# Shaping a helical minibinder for a GatB/YqeY domain

A methionine sits on a helix among lysines and arginines, a greasy side chain in positively charged surroundings. It marks the site considered here, on a GatB/YqeY domain-containing protein.

Target sequence: MSLKEKISADLKEAMKARDQVRVDTLRSALSAFSYKKLEAKPSGKNAEGDGAASEKSELSHEEELAVLQKQVKQRNDSIAEFTKANRAELVSKEVIERDILATYLPAQKSEAEVRELVKVIIDGLPAEGRNQGGAMKAVMPQLKGLADGNLVRQIVTDLLK

Starting binder, a 94-residue minibinder: SKGLSGEELAEEADDRLADFEVDMIKRPMPGQENVVMIVKRAMYMIYNTPPGDKEKIKRIIRNAIRQLEREIRKLGPGLAEITRKLIEDLRALL

Predicted structure:
């Protein structure tokens, strides 16, 4: 079962249970899948596909994960901003939505696990690449979707000191 | 509606209406805005109906069917077919 199919089934159940926070969160995720499909498979600017075309334009599992990871990142960014603004009620809302989406992603790495991985990668870089940009470029392919981007950046900064 | 309680009728109607909305999110079609709004409003009205008020739930479903039948005349053939199927499914509950 694809993530799209799982989220669709869960959205239907949330609608029937009248769990509005979950409905809004999953509706947004499902819409993001649909939007991504249109971008990824325009096939000569034809926006009017038939049933056969839609089967050929399905997102891969990795594309589905990337869409959800972006949704989680957006909420983590909002959490950081609302925290700085002392808007605890908005932080709580964003945390709930983020946690709903996170249940569809593989297990996230802890801060300790991220720090260990980043240390190994930085230690393996040549001296001319041992800076914030070079380290992030080396680290992100292995941590994309498995850890918060702000956390990763902070750990890289800390370890480059 | 034969043999269905008001609660069962509401659940069966919600199921078909929710399927339709989910499908429209998964495969957006030109002109779907009004039929999606009719579907959302029907679910909202069922949600706000006391459990077991079968006659009110029936009226909500009938009104949704009537609105969808009017909208079908304005729809492209693909969306019209999907909407017609929803109408048939809802009518079968009554």
């Amino acid at each position: 079962m694809s993530l799209k199919e799982k989220i669709s089934a869960d959205l239907k159940e949330a609608m029937k249970a009248r769990d509005q926070v979950r409905v809004d969160t999953l509706r947004s995720a499902l819409s993001a899948f649909s939007y991504k499909k249109l971008e990824a498979k325009p096939s000569g600017k034809n926006a009017e596909g038939d049933g056969a075309a839609s089967e050929k334009s399905e997102l891969s599992h990795e594309e589905e994960l990337a869409v959800l990871q972006k949704q989680v990142k957006q909420r983590n960014d909002s959490i950081a901003e609302f925290t700085k603004a002392n808007r605890a009620e908005l932080v709580s809302k964003e945390v709930i939505e983020r946690d709903i989406l996170a249940t569809y992603l593989p297990a996230q790495k802890s801060e300790a696990e991220v720090r260990e991985l980043v240390k190994v990668i930085i230690d393996g870089l040549p001296a001319e690449g041992r800076n914030q940009g070079g380290a992030m470029k080396a680290v992100m392919p292995q941590l994309k979707g498995l850890a918060d981007g702000n956390l990763v950046r902070q750990i890289v900064t800390d370890l480059l000191k | 509606s034969k043999g269905l309680s008001g609660e069962e009728l509401a659940e069966e109607a919600d199921d078909r209406l929710a399927d339709f909305e989910v499908d429209m999110i998964k495969r957006p079609m030109p002109g779907q805005e009004n039929v999606v709004m009719i579907v959302k409003r029907a679910m909202y009205m069922i949600y706000n109906t006391p459990p077991g008020d079968k006659e009110k739930i029936k009226r909500i479903i009938r009104n949704a069917i009537r609105q969808l039948e009017r909208e079908i005349r304005k729809l492209g053939p693909g969306l019209a077919e999907i909407t017609r199927k929803l109408i048939e499914d809802l009518r079968a509950l009554l």

All structures and effects on binding come from computer modelling, not from measurement.

In the starting model, the binder's first helix lays Ala18, Val22 and Ile25 against a largely nonpolar patch that includes the target's Leu11, Met15 and Leu30. Acidic binder residues pair with the basic side chains around it. Each trial makes one or more swaps in the parent, the best design so far.

## Trial 1: D19A + I25V

What does D19A + I25V do to the first helix's hold?

Prediction: The pair is expected to reduce affinity. In the parent, binder Asp19 forms a salt bridge with target Lys12, and Ile25 rests against the target's Arg27, Leu30 and Ser31. Alanine has no charge and valine is a carbon shorter, so either could be responsible. The variant has no reliable pose, so its contacts are unknown.

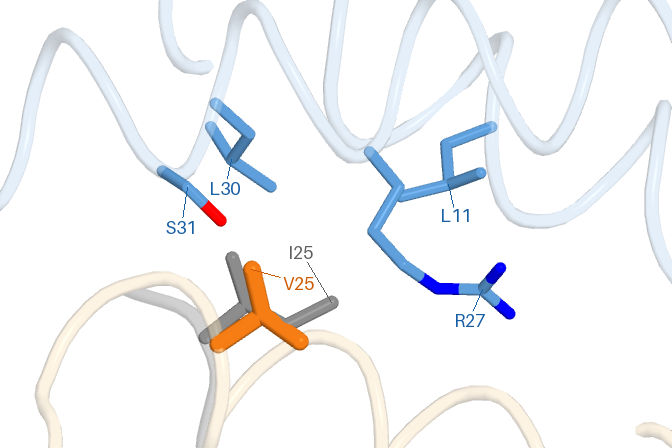
I25V overlaid on the parent's pose near target Leu11, Arg27, Leu30 and Ser31, with the old side chain gray, the new one orange and target residues blue. These views use one predicted model apiece and draw its polar contacts as dashes; the discussion ignores those that don't recur across predictions.

## Trial 2: D19A + M43A

How does D19A + M43A compare with the parent?

Prediction: Affinity is expected to fall, and the binder's placement is uncertain. Met43, on the binder's second helix, only grazes target Arg18. The missing bridge from Asp19 to target Lys12 is the more obvious suspect, although methionine may also support the binder's own fold.

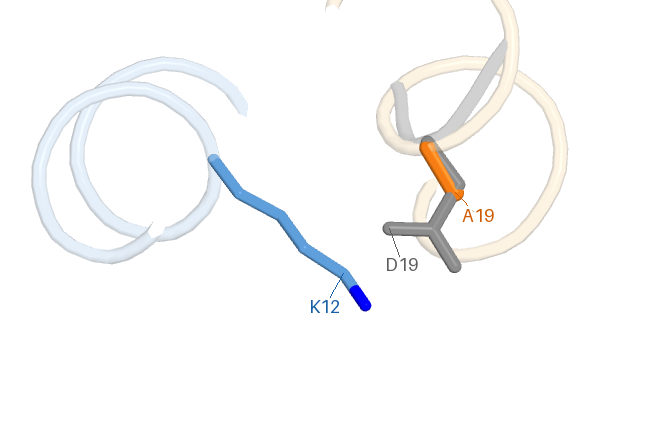
D19A overlaid on the parent's pose beside target Lys12.

## Trial 3: A18G + V22G + I25P

What follows from A18G + V22G + I25P?

Prediction: These swaps are expected to reduce affinity, and no dependable complex emerges. Binder Ala18 and Val22 both touch target Met15, and Val22 also meets Ser8 and Leu11. Glycine offers no side chain for packing, while proline interrupts a helix's backbone hydrogen bonds. The helix probably loses both surface and stability.

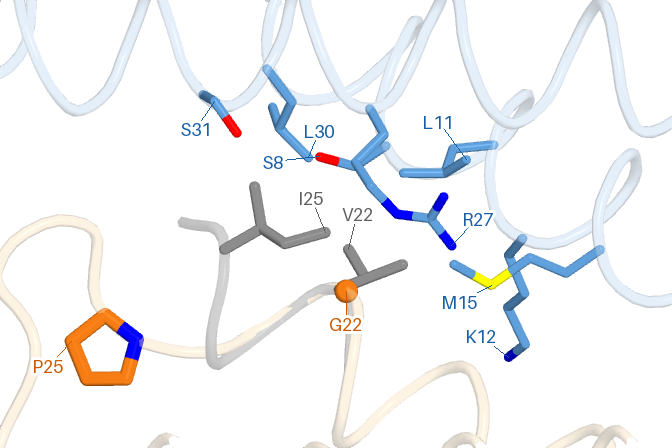
I25P and V22G overlaid on the parent's pose near target Leu11, Met15 and Leu30.

## Trial 4: D15N + E21I + P30L

Where does D15N + E21I + P30L leave the binder?

Prediction: Lower affinity is expected, with no clear pose. In the parent, binder Asp15 pairs with target Lys12 and Lys16, and Glu21 with target Arg27. Neither replacement can form a salt bridge. Pro30 lies in a binder loop without steady target contact, but it may shape that loop, so the cause stays open.

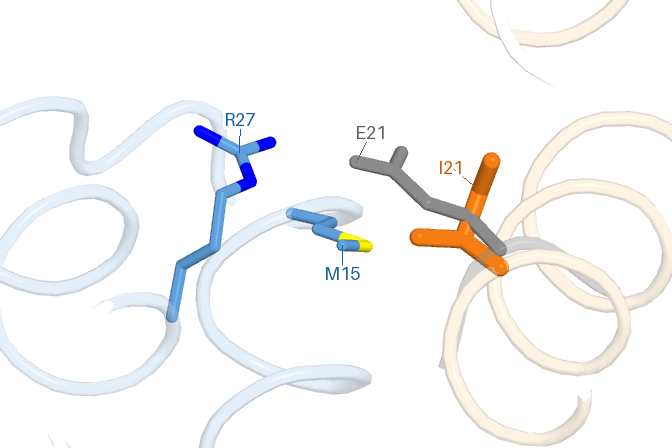
E21I overlaid on the parent's pose near target Met15 and Arg27.

## Trial 5: V22E + I25Y

How does the target receive V22E + I25Y?

Prediction: The combination is expected to reduce affinity. Glutamate might seem suited to a basic target, but binder position 22 faces the target's Leu11 and Met15, where burying a charge is likely costly. Tyrosine may also be too bulky for the space Ile25 fills. With no trustworthy pose, both explanations are tentative.

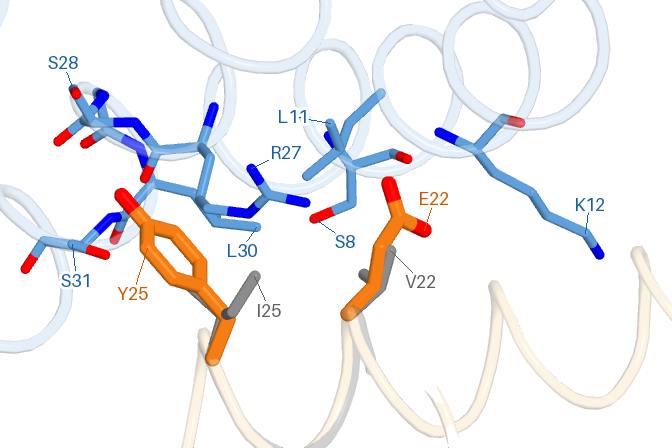
I25Y and V22E overlaid on the parent's pose near target Leu11, Lys12, Arg27 and Leu30.

## Trial 6: I25V

What does I25V do alone?

Prediction: This single swap is expected to reduce affinity, and the binder finds no settled position. Valine keeps isoleucine's branching but may not reach as well toward the target's Arg27, Leu30 and Ser31. It could therefore account for the result of trial 1 without any help from D19A.

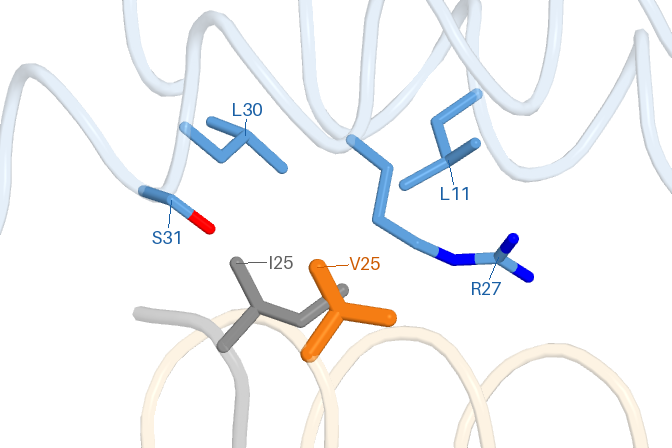
I25V near target Leu11, Arg27, Leu30 and Ser31.

## Trial 7: R16A + K26I + Y47K

What is the effect of R16A + K26I + Y47K?

Prediction: A drop in affinity is expected, and the docking is unresolved. Binder Arg16 has no steady partner on the target, and Lys26 meets target Ser34 through a backbone hydrogen bond. Binder Tyr47 leans on target Arg18, so a lysine there may be repelled, though that swap is not tested alone.

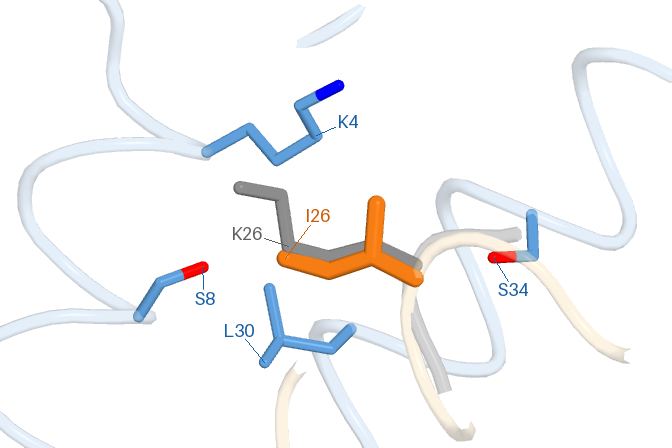
K26I near target Lys4, Ser8, Leu30 and Ser34.

## Trial 8: V22I

What difference does V22I make?

Prediction: It is expected to enhance affinity greatly, and the variant becomes the parent. Binder Val22 packs against the target's Ser8, Leu11 and Met15, whereas Ile22 packs against Leu11, Lys12 and Met15. The extra carbon plausibly fills the space between these side chains more snugly, even though binder Ala18 eases away from Met15.

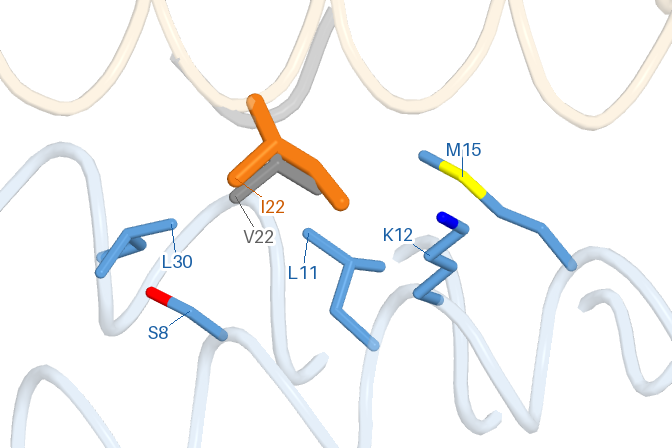
V22I among target Ser8, Leu11, Lys12, Met15 and Leu30.

## Trial 9: A10E + I25M + Y47K

How does A10E + I25M + Y47K fare?

Prediction: A large reduction in affinity is expected, with no credible pose. Binder Ala10 makes no lasting target contact. Methionine is more flexible than Ile25 and may sit less firmly on target Leu30 and Ser31, while Lys47 again brings positive charge toward target Arg18. Their effects cannot be separated.

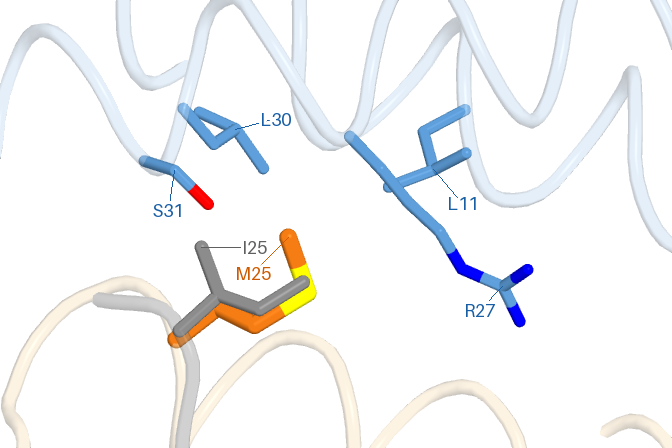
I25M near target Leu11, Arg27, Leu30 and Ser31.

## Trial 10: E21I + Y47M

What comes of E21I + Y47M?

Prediction: Together they are expected to reduce affinity sharply, leaving the binding mode undefined. Isoleucine cannot reproduce the salt bridge from binder Glu21 to target Arg27, or offer a hydrogen bond in its place. Methionine replaces the Tyr47 ring that lies against target Arg18. This trial alone cannot say which matters more.

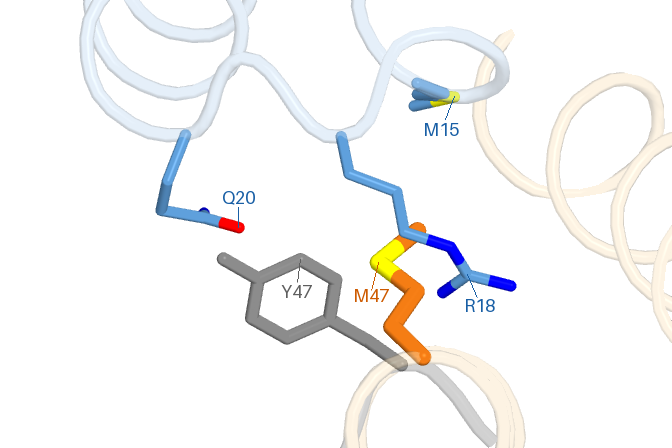
Y47M overlaid on the parent's pose near target Met15, Arg18 and Gln20.

## Trial 11: A10Y + D15T

How does A10Y + D15T affect binding?

Prediction: Much lower affinity is expected, and no convincing complex forms. Threonine removes the charge with which binder Asp15 engages target Lys12 and Lys16, and it suits helices poorly. That is a plausible cause, but the bulky tyrosine at binder position 10 could also contribute.

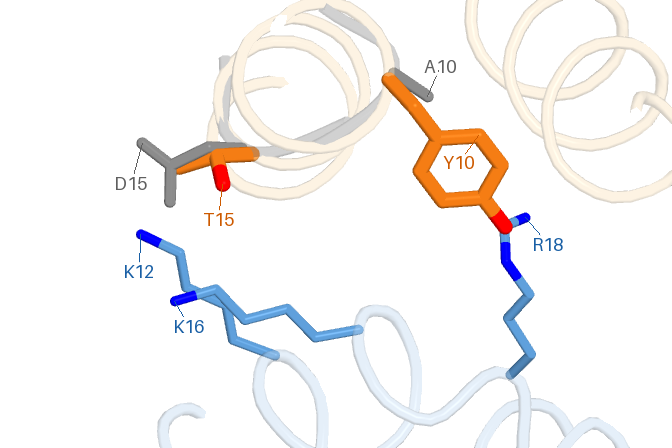
D15T and A10Y overlaid on the parent's pose near target Lys12, Lys16 and Arg18.

## Trial 12: A18Q + K26M

What happens with A18Q + K26M?

Prediction: Affinity is expected to fall steeply, with the pose in doubt. Binder Ala18 lightly brushes target Lys12 and Met15, and glutamine may crowd that spot. Binder Lys26 lies against target Leu30 in this parent, which methionine could seemingly also do. The contacts give no firm explanation.

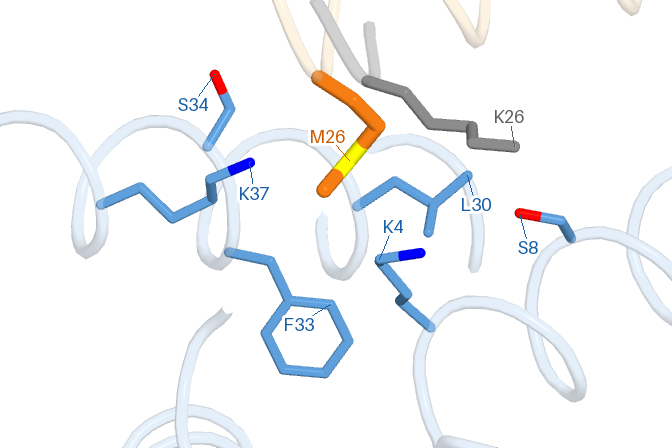
K26M near target Lys4, Leu30, Phe33, Ser34 and Lys37.

## Trial 13: E21Q + I25L

How does E21Q + I25L measure up?

Prediction: The pair is expected to enhance affinity and is carried into the next parent. Binder Gln21 trades glutamate's salt bridge for a hydrogen bond to target Arg27, and packs on Met15. Leu25 keeps isoleucine's contact with target Leu30 and its backbone hydrogen bond to Ser34, but leans on Arg27 instead of Ser31.

Elsewhere, binder Glu11 gains a salt bridge to target Lys16, Ala18 returns to Met15 and Asp19 packs on Lys12, while binder Lys26 leaves Leu30. The helix appears to seat better, though neither swap can take the credit alone. Evidently position 21 can do without a charge.

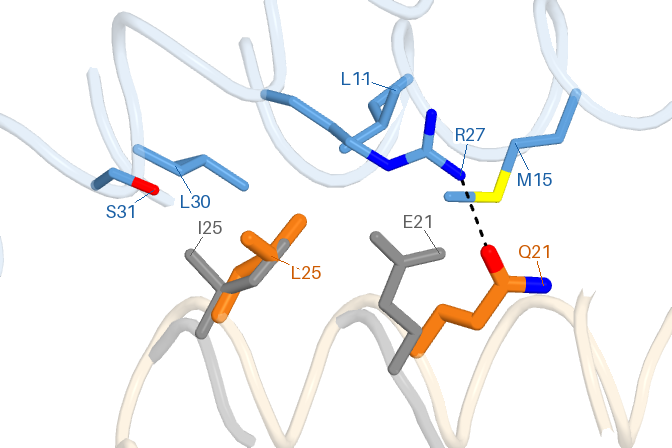
I25L and E21Q near target Leu11, Met15, Arg27, Leu30 and Ser31.

## Trial 14: K26Y + Y44D + Y47M

What does K26Y + Y44D + Y47M bring?

Prediction: Enhanced affinity is expected, so the variant becomes the parent. Binder Lys26 now packs on target Lys4 and pairs with Glu5. Tyrosine gives up that salt bridge but spreads across the target's Lys4, Phe33, Lys37 and Glu58, hydrogen-bonds to Glu58 and keeps the backbone bond to Ser34. The binder's own Arg27 also pairs with Glu58, despite coming close to both lysines.

On the second helix, binder Met47 packs on target Lys16 as well as Arg18 and forms a backbone hydrogen bond with Arg18, which Asp44 only skims. Methionine is thus acceptable here, pointing suspicion in trial 10 toward E21I, although the parents differ. In exchange, binder Asp14 loses its bridge to Arg18, and Leu25 and Pro28 release target Ser34.

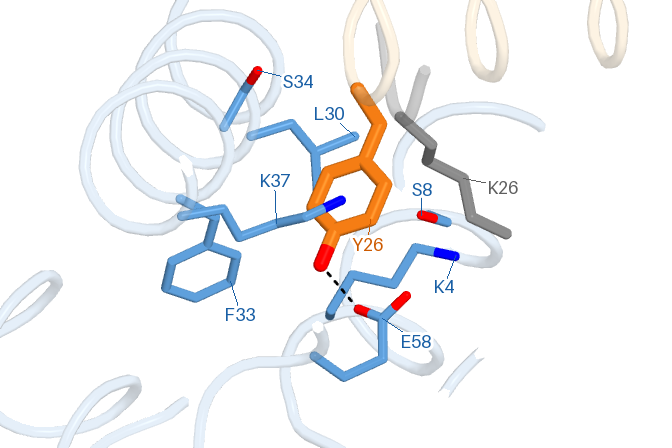
K26Y near target Lys4, Phe33, Ser34, Lys37 and Glu58.

## Trial 15: Y26R

What does Y26R change?

Prediction: This swap is expected to reduce affinity, so Tyr26 stays. Binder Arg26 still touches target Lys4 and keeps the backbone bond to Ser34, but it lacks tyrosine's contacts with Phe33, Lys37 and Glu58 and sets like charges side by side at Lys4. Binder Leu25 and Pro28 regain Ser34 and Gln21 hydrogen-bonds to target Arg27, while Glu11 loses Lys16 and Ala18 loses Met15. The comparison suggests that a neutral ring suits this corner better than a positive charge.

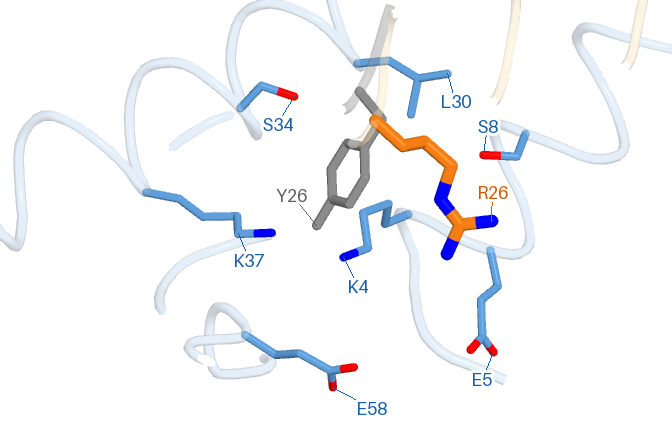
Y26R near target Lys4, Glu5, Ser34, Lys37 and Glu58.

## The resulting design

The best design comes from trial 14 and carries E21Q + V22I + I25L + K26Y + Y44D + Y47M. Its interface is modelled with confidence, and its predicted affinity is far above that of the start.

Final binder: SKGLSGEELAEEADDRLADFQIDMLYRPMPGQENVVMIVKRAMDMIMNTPPGDKEKIKRIIRNAIRQLEREIRKLGPGLAEITRKLIEDLRALL

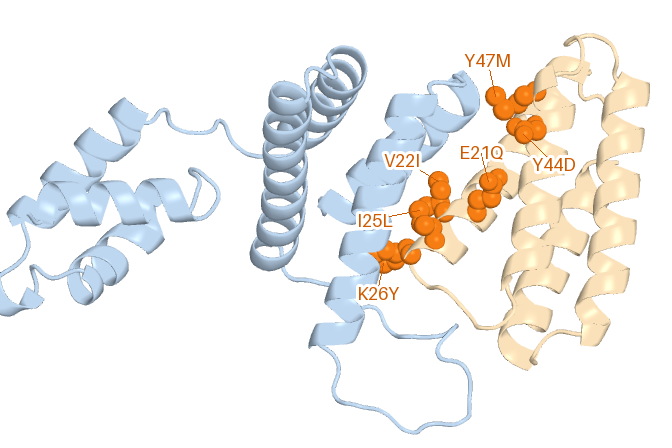
The whole final complex, with the target pale blue, the binder pale orange and side chains that differ from the start as orange spheres.

## What this target wants

The predictions favor close nonpolar packing at the center: isoleucine at binder position 22 against target Leu11 and Met15, leucine at 25 against target Arg27 and Leu30, and a small alanine at 18. Glutamine serves at 21, alongside Leu25. At one end, tyrosine at 26 covers the target's Phe33 and nearby lysines and reaches Glu58. At the other, methionine at 47 lies along target Lys16 and Arg18, and acidic residues at binder positions 11, 15 and 19 meet target Lys12 and Lys16.

The clearest things to avoid are valine at 22 or 25 and arginine at 26, each judged by a single swap. On the weaker evidence of combined swaps, the predictions also disfavor glycine or proline in the contact helix, a charge at 22, isoleucine at 21, lysine at 47 and removal of the aspartates facing target Lys12.